# Antibody substitutions against a UPF0033 domain protein

This site on a UPF0033 domain-containing protein from Pseudomonadota mixes arginines with acidic residues, nonpolar side chains and exposed glycine backbone. A charged group placed against it can easily meet a partner and a like charge at once.

Target sequence: MSRSNARTERGRRWYVGDRLHVDVRGLPCPEPLVAVLRLIDGGEAGDGLTALVSQEPLLLYPELDARGWRHRMVTPAADMPLRDGEVLLEIQRGPA

Starting antibody Fv: VH: QVQLVQSGAEVKKPGSSVKVSCKASGYTFTREPISWVRQAPGQGLEWMGRIVPNGGNANYAQKFQGRVTITADKSTSTAYMELSSLRSEDTAVYYCARPRFSREDRSKSIYWGQGTTVTVSS VL: QSVLTQPPSASGTPGQRVTISCSGSSSYSEHSDINWYQQLPGTAPKLLIYDDDERPRGVPDRFSGSKSGTSASLAISGLQSEDEADYYCAATDVLLRIEVFGGGIKLTVL

A model of the two together, with the target as the first chain:
Amino acid sequence: MSRSNARTERGRRWYVGDRLHVDVRGLPCPEPLVAVLRLIDGGEAGDGLTALVSQEPLLLYPELDARGWRHRMVTPAADMPLRDGEVLLEIQRGPA
Amino acid sequence: QVQLVQSGAEVKKPGSSVKVSCKASGYTFTREPISWVRQAPGQGLEWMGRIVPNGGNANYAQKFQGRVTITADKSTSTAYMELSSLRSEDTAVYYCARPRFSREDRSKSIYWGQGTTVTVSS
Amino acid sequence: QSVLTQPPSASGTPGQRVTISCSGSSSYSEHSDINWYQQLPGTAPKLLIYDDDERPRGVPDRFSGSKSGTSASLAISGLQSEDEADYYCAATDVLLRIEVFGGGIKLTVL
Repeated sequence: MSRSNARTERGRRWYVGDRLHVDVRGLPCPEPLVAVLRLIDGGEAGDGLTALVSQEPLLLYPELDARGWRHRMVTPAADMPLRDGEVLLEIQRGPA
Repeated sequence: QVQLVQSGAEVKKPGSSVKVSCKASGYTFTREPISWVRQAPGQGLEWMGRIVPNGGNANYAQKFQGRVTITADKSTSTAYMELSSLRSEDTAVYYCARPRFSREDRSKSIYWGQGTTVTVSS
Repeated sequence: QSVLTQPPSASGTPGQRVTISCSGSSSYSEHSDINWYQQLPGTAPKLLIYDDDERPRGVPDRFSGSKSGTSASLAISGLQSEDEADYYCAATDVLLRIEVFGGGIKLTVL
């Protein structure tokens, strides 16, 4: 939370167990894509991450394909309500 | 412990090709991109390109587009960089490098191969 | 094509603070991340700073990075003789999937 929180263009990041989460809602294009791809290319995502985005990020999907990653949209837990249009993505490395 | 071990030094004639290998050990080869960086004698670092071994594509610096090919063999955990149409200015040390993120330390590091000297002379 | 410009050399005396600069051209995206590398003679480079200002574990806290606009800086406080090395900035662009190094700067400790 320390220095990472001072740079909003990278999104808010935290772990739930071993799974990295990133909140990129409210960031202007292309910052949501850039934030997710940094975590993948830098290795911070490990084998996967969960992303909160303001809307379905269609432009992200070709970038994931180019890296051998895949995604699915998921329903958030009841204690994490999303606004209309917001999505929760599970993003993970494709099969070896 | 992650290690990147590169193939040995090479002496090449102008117009030929060189293929440098970079074998990864210590954990899963396919996770992060492998980059190739060279350094001519007395000169700075120059990024050549990278590849994501598992299902990803290679990308190249514009300067090397058309002369460089970067590949990966998952079964041997080895990345390769091949540079064709060699010139004397291609004389350099060639490095492979890869990022690693430690979840325990919440910290990134870069692991480098030991370097491969390629000398291009007539 | 992208260019990162660094002065060719800098110097300082033990105990001083020195700042090493890195300037991008207008062709850099503001979304590029700046890394800093230290290279001792005859060795591979070592990552000192990533993501503009993050310090890897094991790098002393007297090394710090910053970025403002198209310029980035590496500051070294409490300068020591072992800090004599070449220092490179590098910009990473995840959308273009490329990296570009600056020309490097030789730091001499007098």

All structures and binding changes were computed, with no laboratory measurement. Each variant was compared with its parent, the best design up to that point. Antibody residues are marked heavy or light, and the rest are the target's. Numbering is sequential along each chain.

## Heavy E32Y + light D53N

Heavy E32Y + light D53N ranked worse than the starting design. Heavy Y32 lay against G43 as the glutamate had, while light N53 lost the aspartate's salt bridge to R7. Neither substitution's effect was isolated.

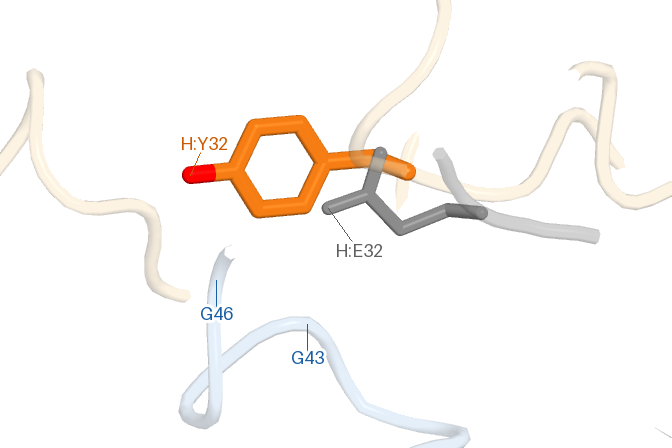
Heavy E32Y is shown near G43 and G46, with the old side chain gray, the new one orange and target residues blue. These views use one predicted model apiece and draw its polar contacts as dashes; some don't hold up in repeat predictions, and the text doesn't count them.

## Heavy K108N + light E54D

Heavy K108N + light E54D was predicted to impair binding. Neither position did more than graze the target, before or after. The cost may have been indirect, since heavy F101 lost contact with E44 and light D52 lost its salt bridge to R10.

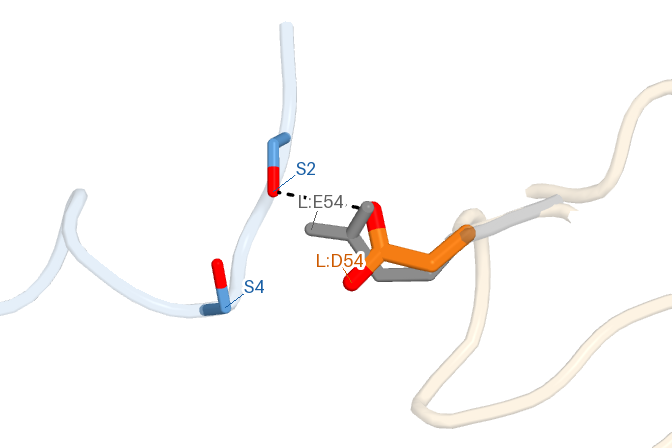
Light E54D is shown near target S2 and S4, with the old binder laid onto the new pose.

## Heavy N54Y + heavy R103Y

Heavy N54Y + heavy R103Y left the ranking about the same. Heavy position 54 exchanged a hydrogen bond to the G94 backbone for packing against G68. Heavy position 103 moved from Y15 to G46, bonding to its backbone, so gains may have offset losses.

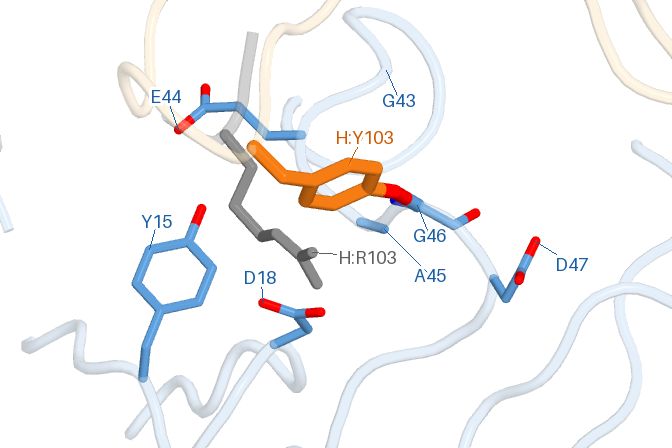
Heavy R103Y is shown with target Y15, D18 and G46.

## Heavy R103K

Heavy R103K was computed to be neutral. The arginine in CDR-H3 had rested against Y15, whereas the lysine only brushed D18, suggesting that this Y15 contact was dispensable.

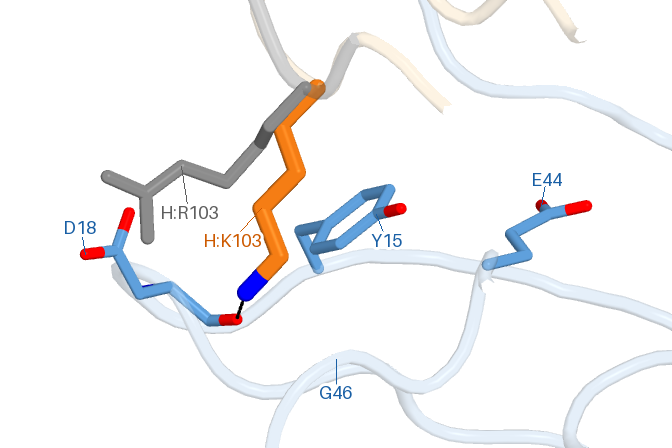
Heavy R103K is shown with target Y15, D18, E44 and G46.

## Heavy G55S

Heavy G55S gave a better predicted binder and became the parent. The CDR-H2 glycine had scarcely reached A66, but serine hydrogen-bonded to that residue's backbone and packed against R67. A small hydroxyl side chain plausibly suited the exposed backbone at this helix end.

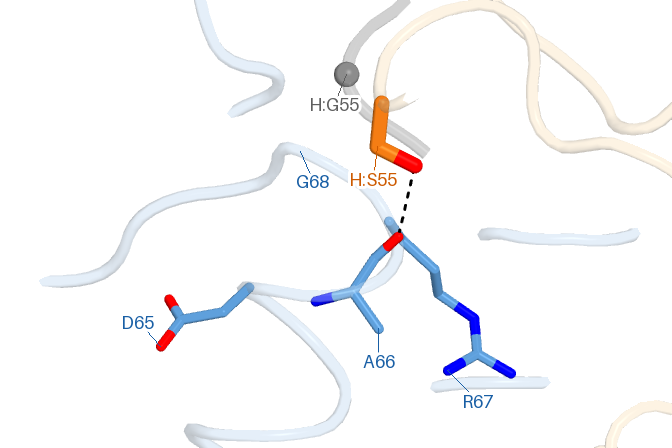
Heavy G55S is shown beside target A66 and R67.

## Heavy R31L + heavy S55T + heavy R106Y

Heavy R31L + heavy S55T + heavy R106Y ranked level with the parent. Heavy L31 packed against R93, giving up a salt bridge to D47 but removing a like-charge pairing. Heavy T55 preserved the bond to A66, and heavy Y106 kept the contact with Y15.

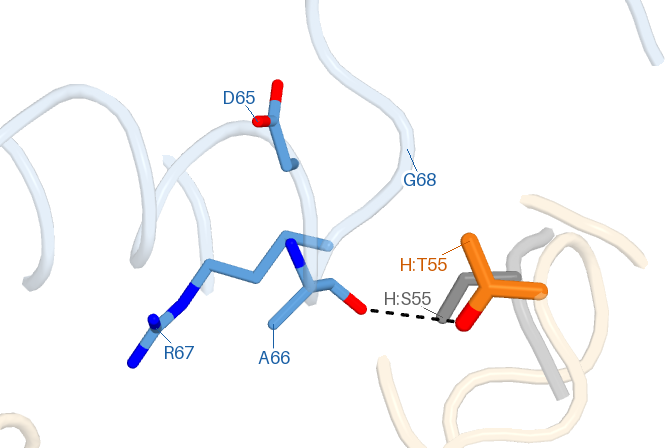
Heavy S55T is shown beside target A66 and R67.

## Heavy N54P + light D53H

Predicted binding hardly changed with heavy N54P + light D53H. Proline removed the asparagine's hydrogen bond to the G68 backbone, with no evident net cost. Light position 53 had only skimmed R3 and now made no stable contact.

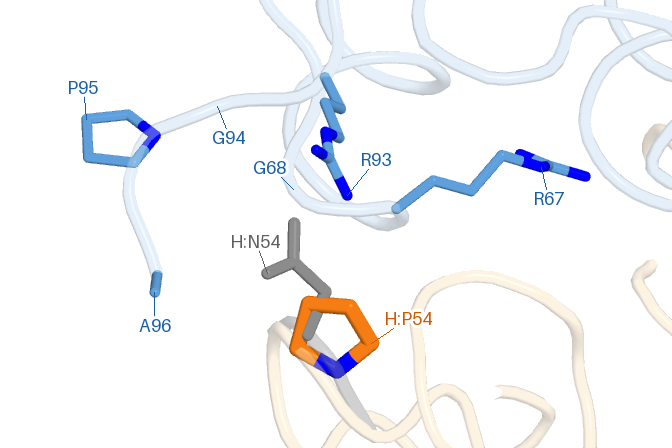
Heavy N54P is shown with target R67, G68 and G94.

## Heavy F101R

Heavy F101R was predicted to destabilize the complex. Arginine still lay along G43 and E44 and added a hydrogen bond to the G42 backbone, while several CDR-H1 contacts rearranged. A flat ring may cover this glycine-rich stretch better than a flexible charged chain, which is costly to strip of water.

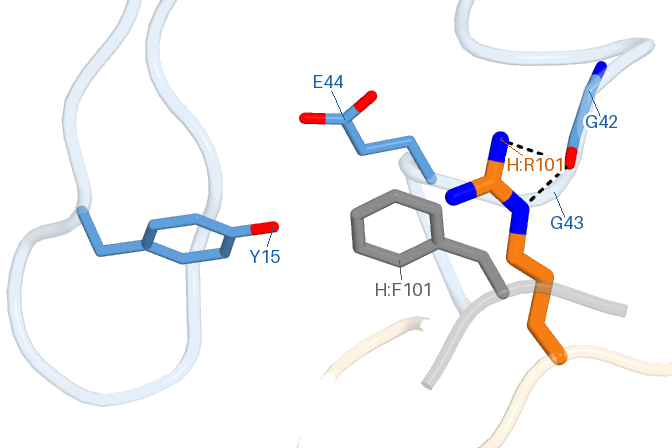
Heavy F101R is shown against target G42, G43 and E44.

## Heavy R31F + light D51E

Heavy R31F + light D51E was computed to be favorable, and both substitutions were carried forward. Heavy R31 had paired with D47 but sat near the positive R93, whereas phenylalanine packed against R93, G94 and A96. The longer light E51 formed salt bridges with R10 and R13, although it also approached the negative E44.

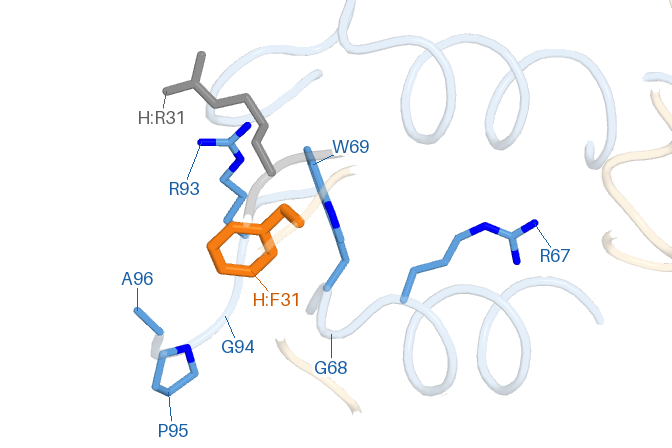
Heavy R31F is shown with target R93, G94 and A96.

## Light E51D

The reversion light E51D ranked about the same, and the parent kept its glutamate. Aspartate lost the salt bridges to R10 and R13 but retained the backbone hydrogen bond with R10 and the packing against R38. This suggested that heavy R31F had supplied most of the preceding gain.

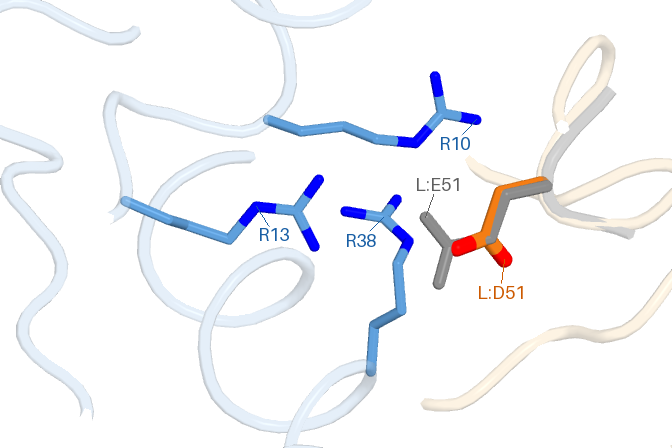
Light E51D is shown among target R10, R13 and R38.

## Heavy R50Y + light H31V

Heavy R50Y + light H31V was a far poorer predicted binder. In the parent, heavy R50 formed a salt bridge with D41 and light H31 touched V34. The variant could not be placed reliably on the target, so its contacts offered no explanation.

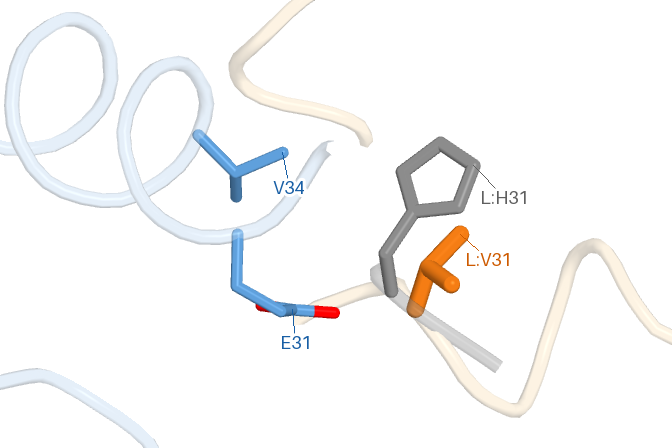
Light H31V is shown near target E31 and V34, with the variant laid onto the parent's pose.

## Heavy P33R + light E54Q

Heavy P33R + light E54Q made little difference to predicted binding. Heavy R33 kept the proline's contact with D41 and added a hydrogen bond to its backbone, but packing against G42 and G43 was lost elsewhere. Light position 54 stayed clear of the target.

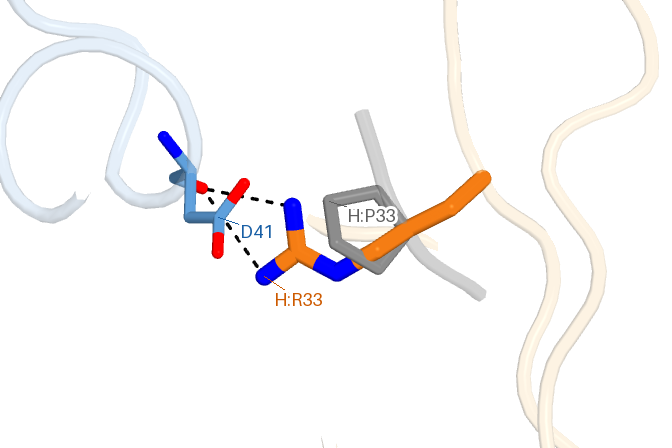
Heavy P33R is shown beside target D41.

## Heavy E32Y + heavy R106G + light E51D

Heavy E32Y + heavy R106G + light E51D ranked far worse. Heavy Y32 lost the salt bridge to R93, heavy G106 lost contact with Y15, and light D51 paired with R10 but no longer R13. Because light E51D alone had been neutral, the heavy substitutions were the likelier cause, with glycine perhaps loosening CDR-H3.

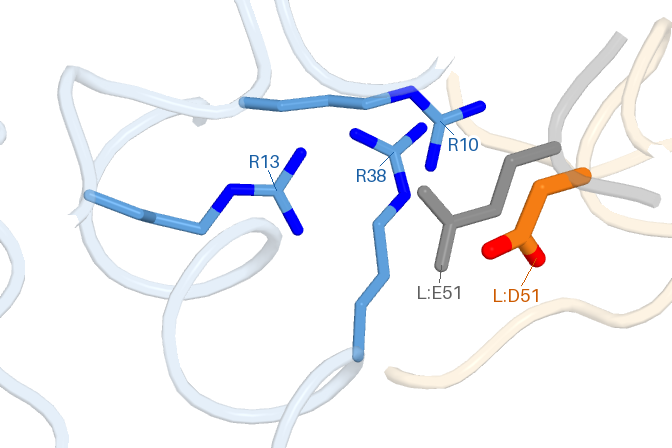
Light E51D is shown in this variant with target R10, R13 and R38.

## Heavy R50D + heavy R103N + light D52Y

Heavy R50D + heavy R103N + light D52Y was computed to be unfavorable. The salt bridges from heavy R50 to D41 and from light D52 to R10 disappeared. Heavy N103 also lacked the arginine's hydrogen bonds to the backbone of D18, E44 and A45. Any of these losses could have contributed.

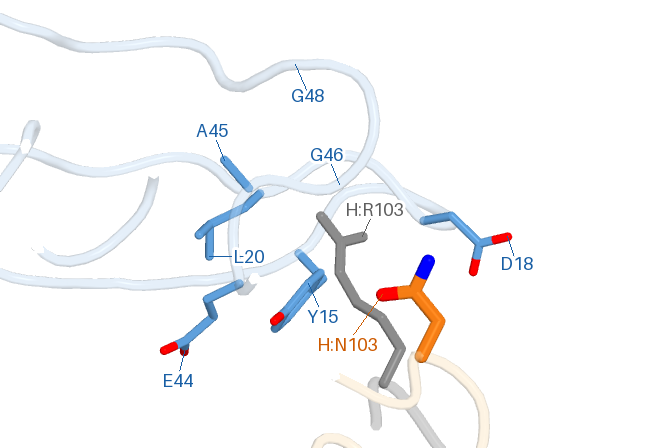
Heavy R103N is shown with target Y15, D18, E44 and A45.

## Heavy R100F + heavy R106K + light D53A

Heavy R100F + heavy R106K + light D53A ranked on a par with the parent. Heavy position 100 still only grazed G42. Heavy K106 left Y15 and light A53 lost the salt bridge to R7, so both contacts appeared expendable here.

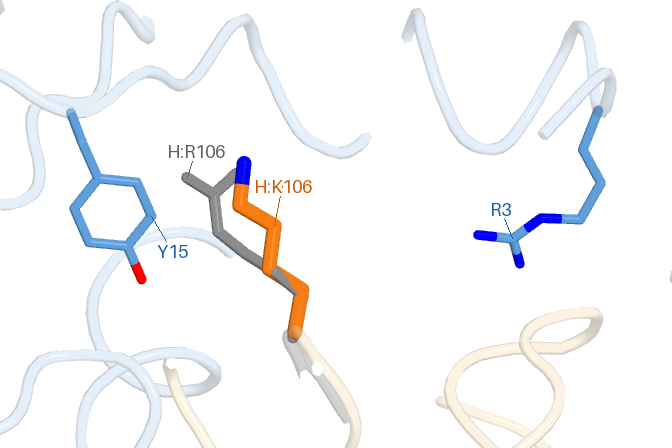
Heavy R106K is shown with target R3 and Y15.

## Light E51D + light E54K

Light E51D + light E54K was predicted neither to improve nor to impair binding. Light D51 kept only the packing against R38, and light K54 brought a positive charge near R13. This part of CDR-L2 seemed tolerant of poorer charge matching.

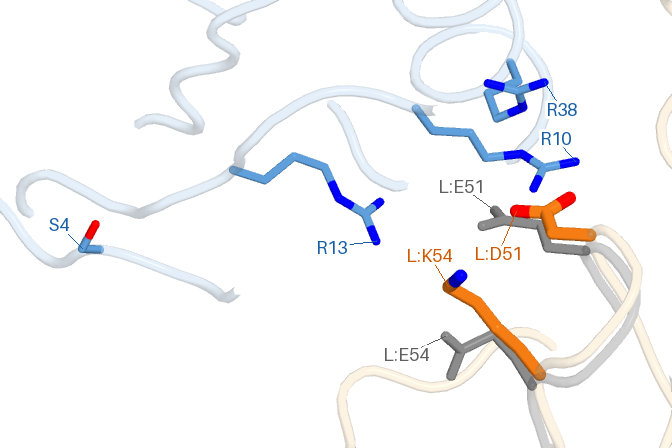
Light E51D and light E54K are shown with target R10, R13 and R38.

## Heavy F31K + heavy V52Y + light V94Y

Heavy F31K + heavy V52Y + light V94Y was predicted to stabilize the complex, and all three were kept. Heavy Y52 retained the valine's contact with R67 and added packing and a hydrogen bond with D41. Light Y94 gave up V34 but spanned L37, R38 and D41. Heavy K31 left G94 and A96, staying against R93 with a backbone hydrogen bond. The larger rings may have filled space around D41, though no substitution was tested alone.

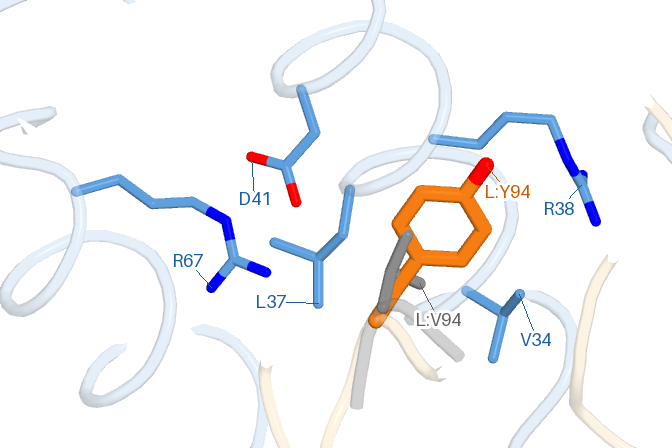
Light V94Y is shown with target V34, L37, R38, D41 and R67.

## Heavy P33Y

With heavy P33Y, the ranking was essentially unchanged and the parent stood. Tyrosine packed against D41, which proline had barely reached in this parent, but heavy P99 lost contact with G42. Further bulk near D41 apparently added little.

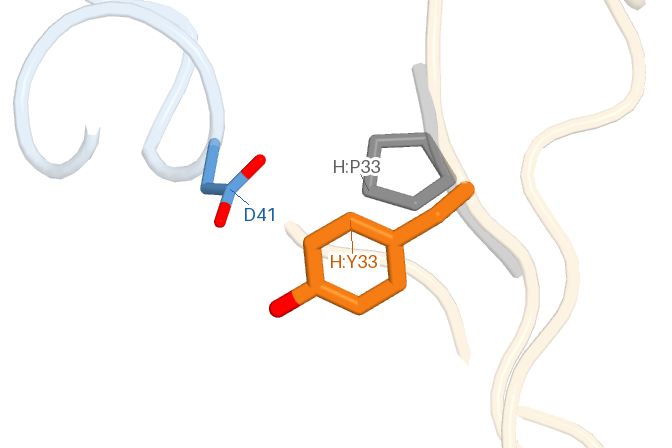
Heavy P33Y is shown beside target D41.

## Heavy R31K + V52Y + G55S and light D51E + V94Y

The best design overall carried these five substitutions. It ranked far better than the start and had a confidently predicted interface.

Final sequence: VH: QVQLVQSGAEVKKPGSSVKVSCKASGYTFTKEPISWVRQAPGQGLEWMGRIYPNSGNANYAQKFQGRVTITADKSTSTAYMELSSLRSEDTAVYYCARPRFSREDRSKSIYWGQGTTVTVSS VL: QSVLTQPPSASGTPGQRVTISCSGSSSYSEHSDINWYQQLPGTAPKLLIYEDDERPRGVPDRFSGSKSGTSASLAISGLQSEDEADYYCAATDYLLRIEVFGGGIKLTVL

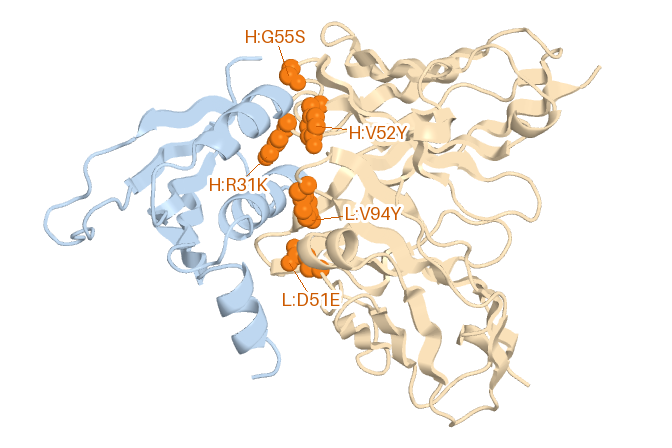
The final complex is shown with the target pale blue, the binder pale orange and side chains that differ from the start as orange spheres.

## What the target wants from a binder

The predictions favored covering the helical surface around L37, D41 and R67. The clearest gain came from serine at heavy 55, bonded to the A66 backbone, a contact threonine also made. Tyrosines at heavy 52 and light 94 were favored together with lysine at heavy 31, where phenylalanine also appeared preferable to arginine beside R93.

The modelled interface also rested on heavy F101 over G43 and E44, nonpolar light L95 against P30, L33 and V34, and acidic light D33 and light D52 facing R38 and R10, respectively. Heavy 33, 54 and 103 tolerated some variety, and light 51 accepted either acid.

The predictions argued against arginine at heavy 101. Less certainly, since other substitutions accompanied them, they disfavored tyrosine at heavy 32 and replacement of heavy R50, each unfavorable twice. Heavy R106G and light H31V each featured in a large loss. An extra hydrogen bond or salt bridge was not in itself a reliable sign of better predicted binding.